A phenylalanine sits among the hydrophobic side chains of a mostly helical site on the target, the bacterial conjugal transfer protein TraB. The structures and binding effects described here for an 88-residue minibinder were all inferred by computation, and none was observed in an experiment.

Target sequence: MDKTTLQALQITKEIVVKFVETGRISPGNFAEHFGPIYREVLRTIGGQPPADAAADTAEPDGETP

Starting binder: SNVFDDDDDLFNVMHDLMDSTLTIAAREGLDQKKGLENMKGIARGVFEEAISEYEAKGNKKAVKALKEKMEELLKFIDEKADELMAQQ

Predicted starting complex, target first:
């Protein structure tokens, strides 16, 4: 496993702990949020091309919430 | 080399997540046992993803090390849950 993956896990841990601390998620349901958050963090810090993927994939138009 | 670092690093991240979320759950009067079951799911998913990556590379040594560390963590989480039951 490379260091980017480890960094993503560490960042996700801090986010999830903060969400539990502030009541946004709970110990009873945080497991279903960990994976999605981890994948987003990993994609962001893994250096994936952001512009064309956002434009070409069925993502929002960029005007909505 | 890096294989050994990965298994310890994953264990430490999952251990810290467990420790922090249990501390919050205890402080807020939330369900600590459910939190530990959720931790097992997260730990298994994270380790299995890493295992799958090394399996794709054919690195059987890394796979073995990660599987062993995953089982250690899952056992540790189960022991923590038993401690909570024994305290009340």
């Amino acid at each position: 496993m490379d260091k980017t993956t480890l960094q993503a896990l560490q960042i996700t841990k801090e986010i999830v702990v903060k969400f539990v601390e502030t009541g946004r998620i709970s110990p009873g349901n945080f497991a279903e949020h960990f994976g999605p958050i981890y994948r987003e963090v990993l994609r962001t810090i893994g250096g994936q091309p952001p512009a064309d993927a956002a434009a070409d994939t069925a993502e929002p138009d960029g005007e909505t919430p | 080399s890096n294989v050994f670092d990965d298994d310890d690093d994953l264990f430490n991240v999952m251990h810290d997540l467990m420790d922090s979320t249990l501390t919050i759950a205890a402080r807020e009067g939330l369900d600590q046992k459910k939190g530990l079951e959720n931790m097992k799911g997260i730990a298994r998913g994270v380790f299995e993803e890493a295992i799958s990556e090394y399996e794709a590379k054919g690195n059987k040594k890394a796979v073995k090390a990660l599987k062993e560390k995953m089982e250690e963590l899952l056992k540790f989480i189960d022991e923590k849950a038993d401690e909570l039951m024994a305290q009340q």

Each design was made from the parent sequence, meaning the best binder up to that point, and compared with it. Mutations always refer to the binder.

The first design carried D6T in a loop and L17K in helix 1. The starting binder could not be placed reliably on the target, so none of its residues had assignable contacts. This design was predicted to underperform the parent sequence in binding. Its placement was also uncertain, leaving no structural explanation.

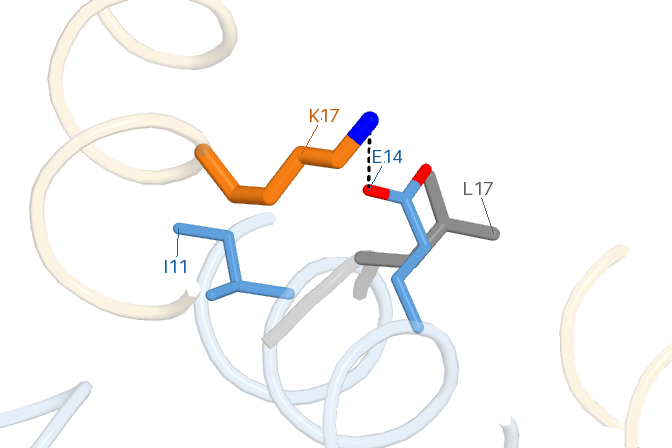
L17K is shown near target I11 and E14, with the old side chain gray, the new one orange and target residues blue. Each close-up shows one of several predicted models, with close polar atoms joined by dashes; the text follows the consensus of the predictions, so the two can differ.

V13K and L17E put charges in place of two hydrophobic side chains on helix 1. Predicted binding was reduced, again with no dependable pose. This face of the helix may have needed to stay nonpolar.

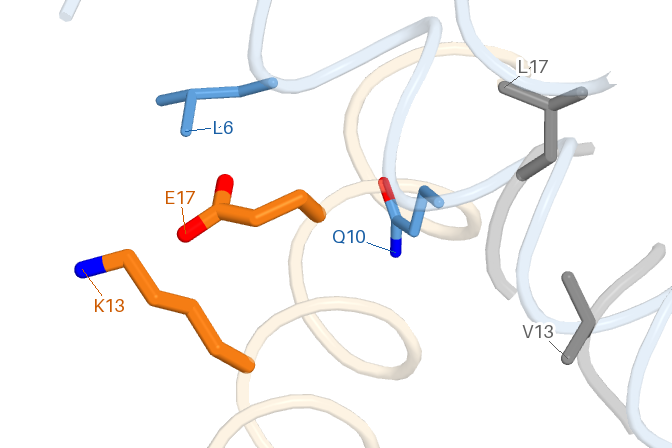
L17E and V13K are shown with target L6 and Q10.

V13H and A25F introduced two rings into helix 1. In the model, the pair likely disfavored complex formation. There were no trustworthy contacts to show why.

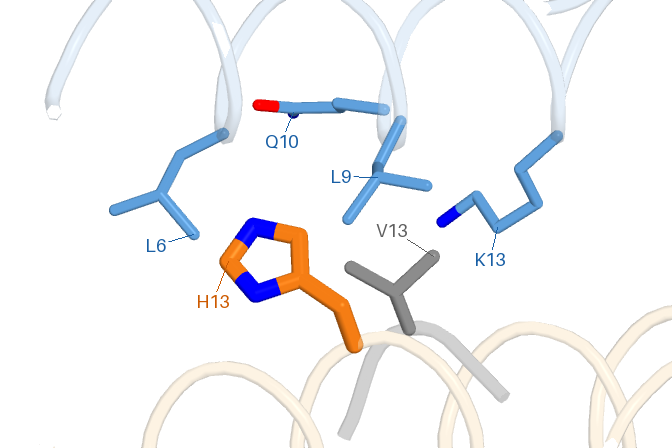
V13H is shown with target L6, L9, Q10 and K13.

G35R in a loop came with E49L in helix 2. Together they were expected to lower affinity. The complex remained ill defined, and the starting binder remained the parent sequence.

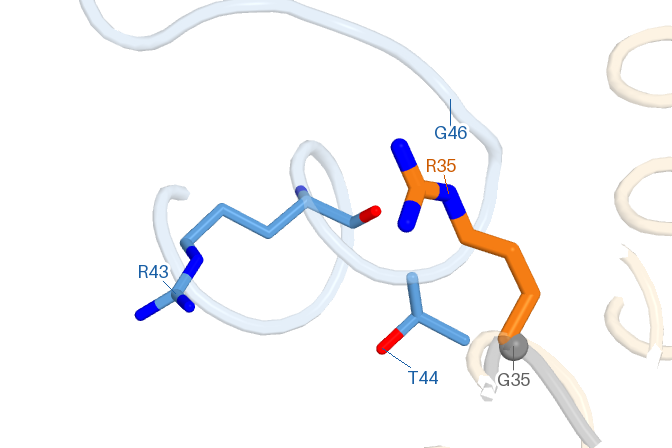
G35R is shown with target R43, T44 and G46.

I42R replaced a branched hydrophobic residue on helix 2 with a long, positive one. The prediction was for a tighter binder, and I42R was carried forward. The complex now had a credible pose, with R42 lying against target F30, A31, F34 and D56 and hydrogen bonding to the backbone of A31, A55 and D56. Arginine's aliphatic stem probably suited the aromatic patch while its polar end reached the target's acidic tail.

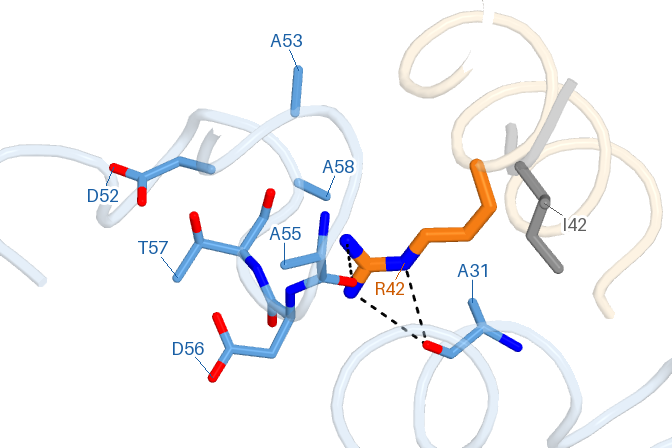
I42R is shown with target A31, A55, D56 and their neighbors.

D6L and D31I made two loop aspartates hydrophobic. D6 had rested on target M1 and hydrogen bonded to its backbone, while D31 had only grazed target P27. The design fell far short of the parent sequence in predicted binding and had no reliable pose. Leucine's side chain cannot make that hydrogen bond, a plausible cause, although D31I may have contributed.

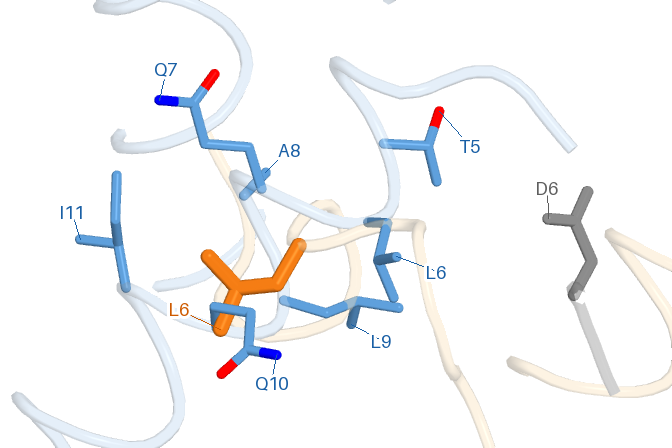
D6L is shown with target residues T5 through I11.

I24K changed a helix 1 residue that had leaned on target V20 and E21. It came with E49Q in helix 2, where the glutamate had met target P50, A51 and A54 and hydrogen bonded to the A51 backbone. Computed binding after these mutations was greatly reduced. The pose became uncertain, perhaps because lysine covered target V20 poorly or because the hold on the tail changed.

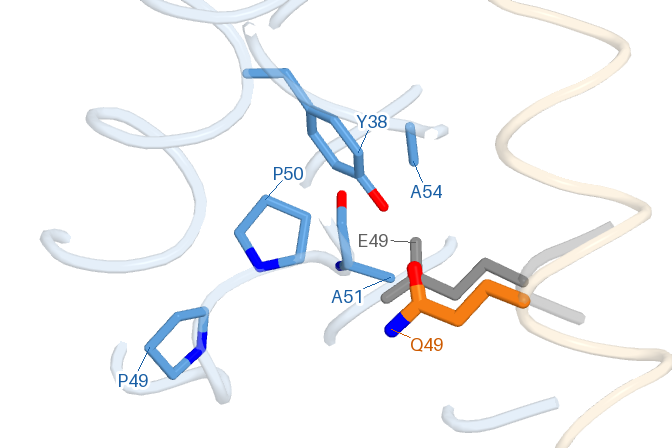
E49Q is shown with target Y38, P49, P50, A51 and A54.

D6K reversed the charge of the residue bonded to target M1, and Q88L altered the binder's C terminus, which had made no lasting contact. The model suggested that the pair strongly disfavored complex formation. No clear binding mode remained.

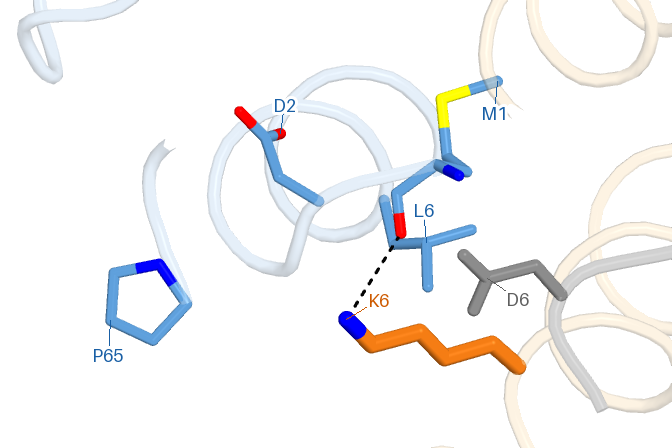
D6K is shown with target M1, D2, L6 and P65.

D6K was then made alone, again removing the aspartate at target M1. It was expected to lower affinity sharply, and the pose was again unresolved. The lysine was thus enough to cause a large loss in this parent sequence, which may have depended on the hydrogen bond to M1.

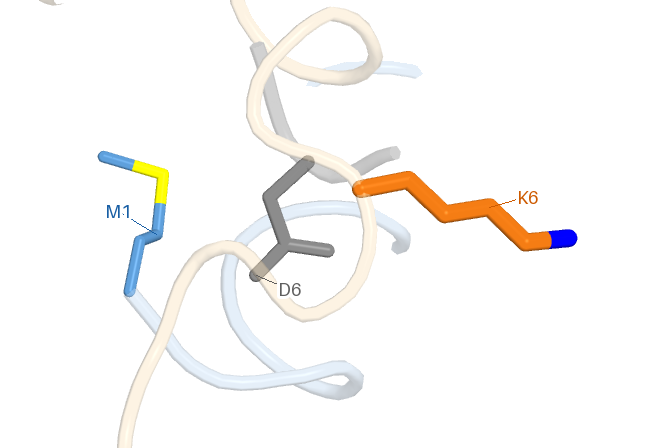
D6K is shown with target M1.

M18F and R42V changed two residues that had both touched target F30, with R42 also reaching A31, F34 and the tail. The result was predicted to be a much tighter binder and became the parent sequence. F18 kept the F30 contact from helix 1, and V42 kept F30, A31 and F34. The arginine's hydrogen bonds disappeared, as did the packing of binder E49 on target A51, so the tail appeared dispensable. An aromatic ring and a compact valine may have fitted the hydrophobic patch better, but neither could be credited separately.

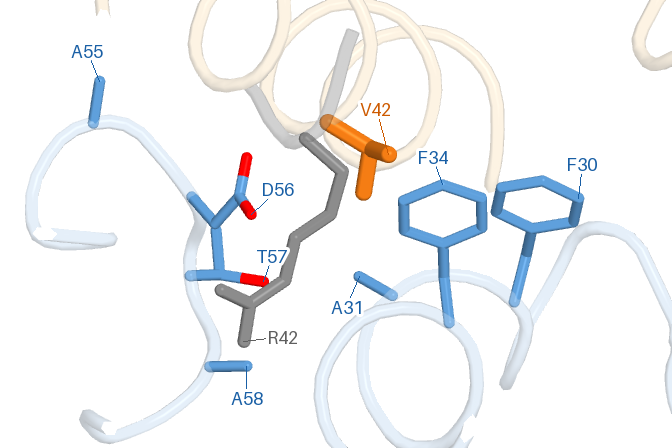
R42V is shown with target F30, A31, F34 and A55 through A58.

D6K was next combined with V13I. D6 had still been bonded to target M1, and V13 had sat against target L9, Q10 and K13. This binder outperformed the parent sequence in modelled binding, and both mutations were kept. K6 made no persistent contact, while I13 retained the valine's partners and added target L6. The extra methyl group plausibly improved packing, though V13I was never tested alone. Better packing here and around target F30 may explain why D6 could now be spared.

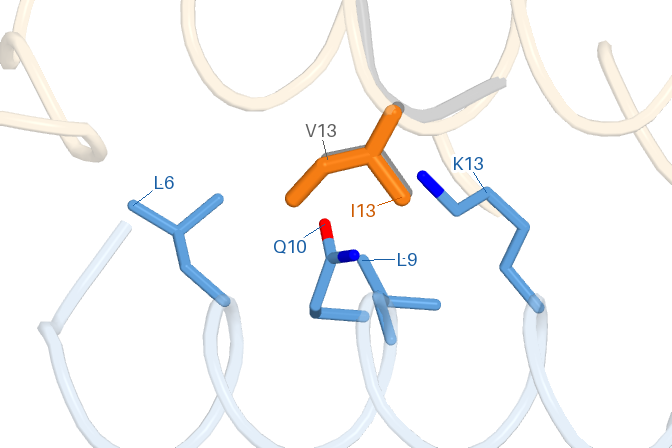
V13I is shown with target L6, L9, Q10 and K13.

G35L enlarged a loop glycine that had brushed target P27 and G28, and V46N changed a helix 2 residue seated on target L9 and F34. Predicted binding dropped steeply, and the binder could no longer be placed with confidence. An amide may have been costly to bury between nonpolar residues, and the loop may have needed glycine's flexibility.

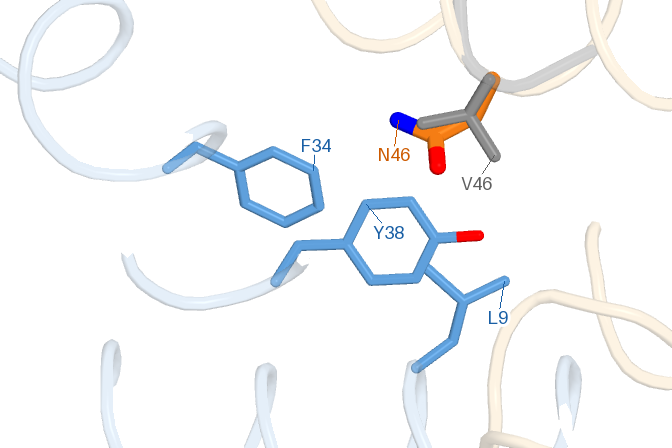
V46N is shown with target L9, F34 and Y38.

D31F, at the edge of target P27, was paired with V46M, at the contact with target L9 and F34. By the prediction, they likely disfavored complex formation. F31 still only skimmed P27, while M46 kept both partners and added target Y38. The added contact did not ensure a better fit: methionine's flexibility or a largely unburied phenylalanine could have outweighed it.

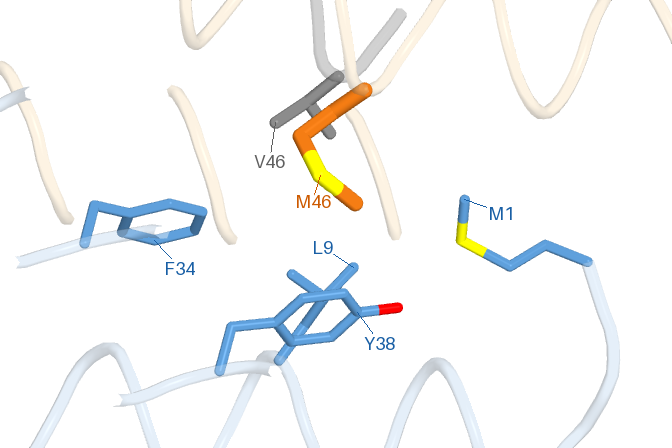
V46M is shown with target M1, L9, F34 and Y38.

V42Y and A50V added bulk to helix 2, where V42 had nestled against target F30, A31 and F34, and A50 against target M1. They were expected to lower affinity substantially. No dependable pose emerged. Crowding was one possible reason, since a rigid ring might not fit where flexible arginine had been able to extend toward the tail.

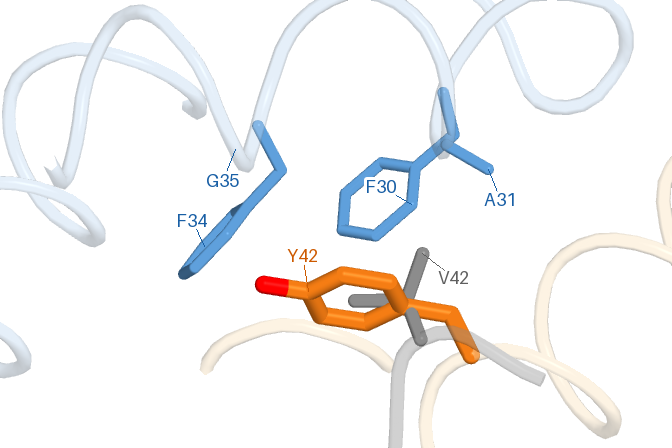
V42Y is shown with target F30, A31, F34 and G35.

L10S and S20P altered helix 1 residues that had touched target M1 and V17, respectively. The modelled result was a far looser binder with no settled position. Serine offers little hydrophobic surface and proline tends to break a helix, so either could have been responsible.

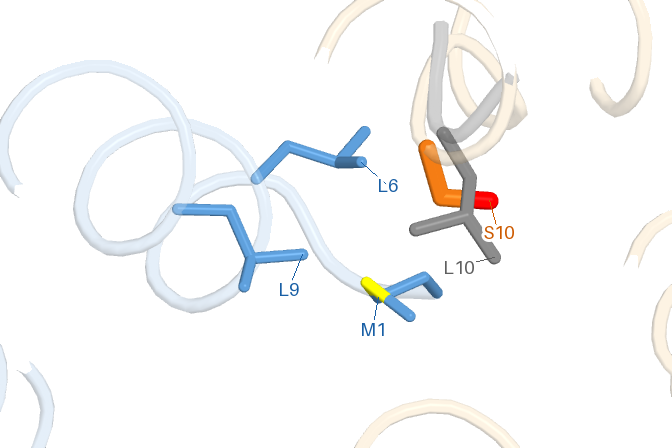
L10S is shown with target M1, L6 and L9.

M14V in helix 1 and E49Y in helix 2 replaced residues with only marginal contacts, M14 with target L9 and F34, and E49 with target Y38. The design was predicted to underperform the parent sequence by a wide margin. Its pose was unreliable, and such light contacts did not account for the loss.

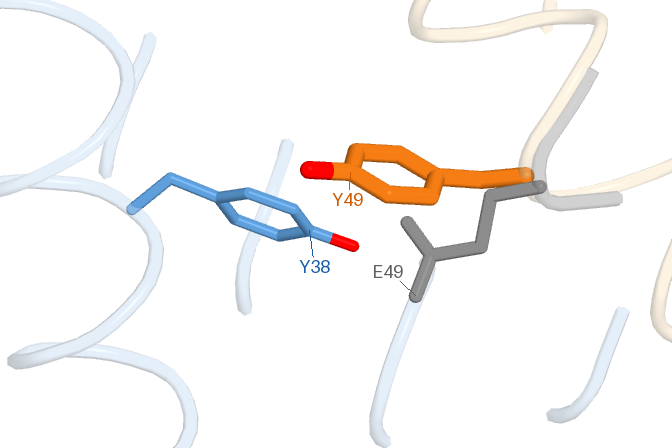
E49Y is shown with target Y38.

D16L replaced a helix 1 aspartate that had formed a salt bridge with target K13, and I24Y changed the residue lying on target V20 and E21. Computed binding was much reduced, with no well-defined complex. Leucine cannot pair with a charge, and tyrosine may have fitted the isoleucine's place poorly.

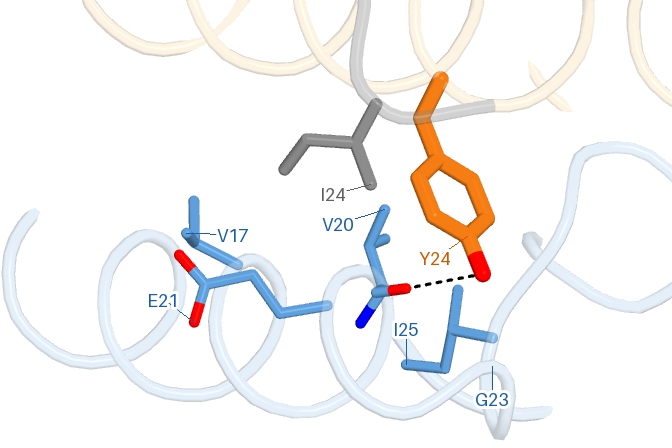
I24Y is shown with target V17, V20, E21, G23 and I25.

N12K changed a helix 1 residue with no consistent target contact, and G35Q changed the glycine bordering target P27 and G28. In the model, the pair heavily disfavored complex formation. K12 still had no partner, but Q35 pressed against P27 and G28, and binder M14 and L30 gained contacts with target F34 and P27, respectively. Meanwhile the D16 salt bridge to target K13 was lost, along with the packing of M39 on target P27 and V42 on target F30. The binder seemed to have shifted, trading central contacts for less useful ones.

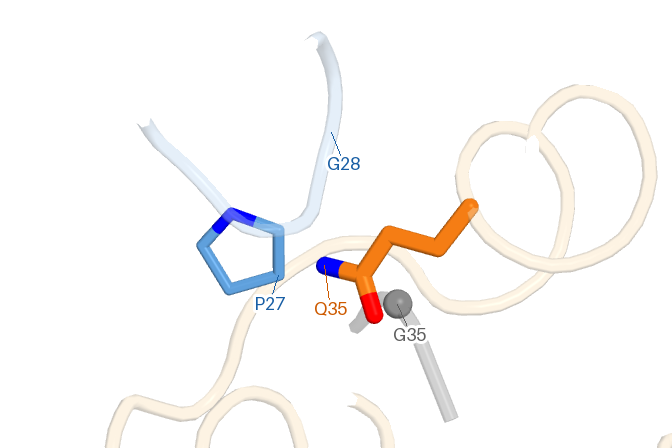
G35Q is shown with target P27 and G28.

F18I replaced the ring that had met target F30, and G35Y put a ring at the glycine beside target P27 and G28. The prediction was for a much looser binder, and its placement was uncertain. Lost aromatic packing or a distorted loop could each have contributed.

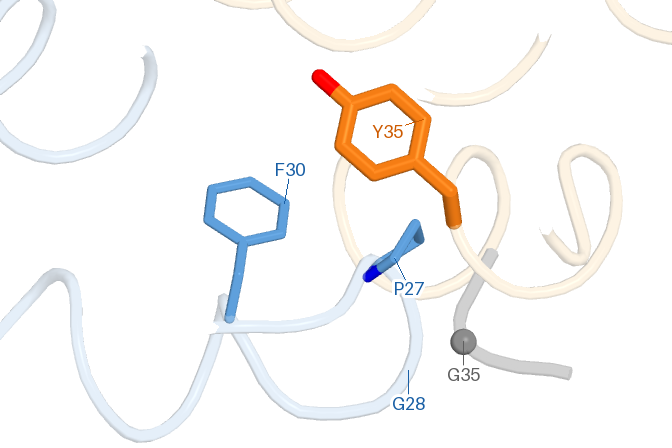
G35Y is shown with target P27, G28 and F30.

The best design overall was the one obtained with D6K and V13I. It differed from the start by D6K, V13I, M18F and I42V, had a confidently modelled interface, and was predicted to bind far better than the starting binder.

Its sequence: SNVFDKDDDLFNIMHDLFDSTLTIAAREGLDQKKGLENMKGVARGVFEEAISEYEAKGNKKAVKALKEKMEELLKFIDEKADELMAQQ

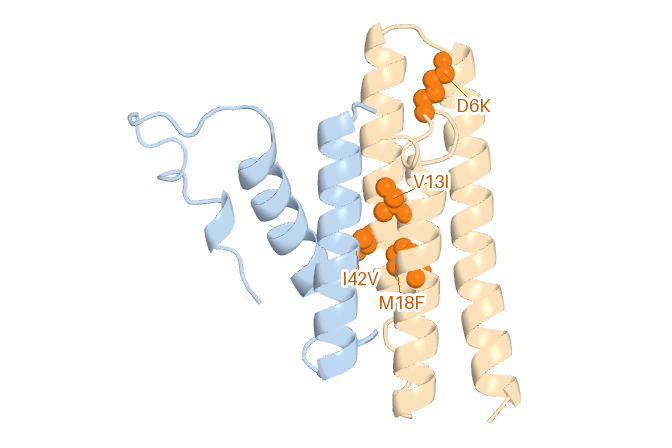
The whole final complex is shown with the target pale blue, the binder pale orange and the side chains that differ from the start as orange spheres.

The predictions favored two binder helices presenting a largely hydrophobic face to target F30 and F34. Binder L17, F18, T21, M39 and V42 surrounded F30, and L17, V42 and V46 covered F34. The preferred combination had an aromatic ring at position 18 and compact nonpolar side chains at 42 and 46. Along the target's first helix, it placed branched hydrophobic residues at 13, against target L6, L9, Q10 and K13, and at 24, against target V20 and E21. Between them, acidic D16 paired with target K13 and small S20 met target V17. Binder L10, A50 and Y54 gathered around target M1, with Y54 hydrogen bonding to its backbone, while A25 and M39 met target P27.

The predictions disfavored designs with charges at binder positions 13, 17 or 24, polar residues at 10 or 46, tyrosine at 42, proline in helix 1, or any tested replacement of G35. Those mutations all came in pairs, so their individual costs remained uncertain. Aspartate at position 6 mattered in an earlier parent sequence but was not required in the best one. Overall, the predictions favored close nonpolar packing on the target's helices, with the salt bridge intact, over extra contacts with its loop or tail.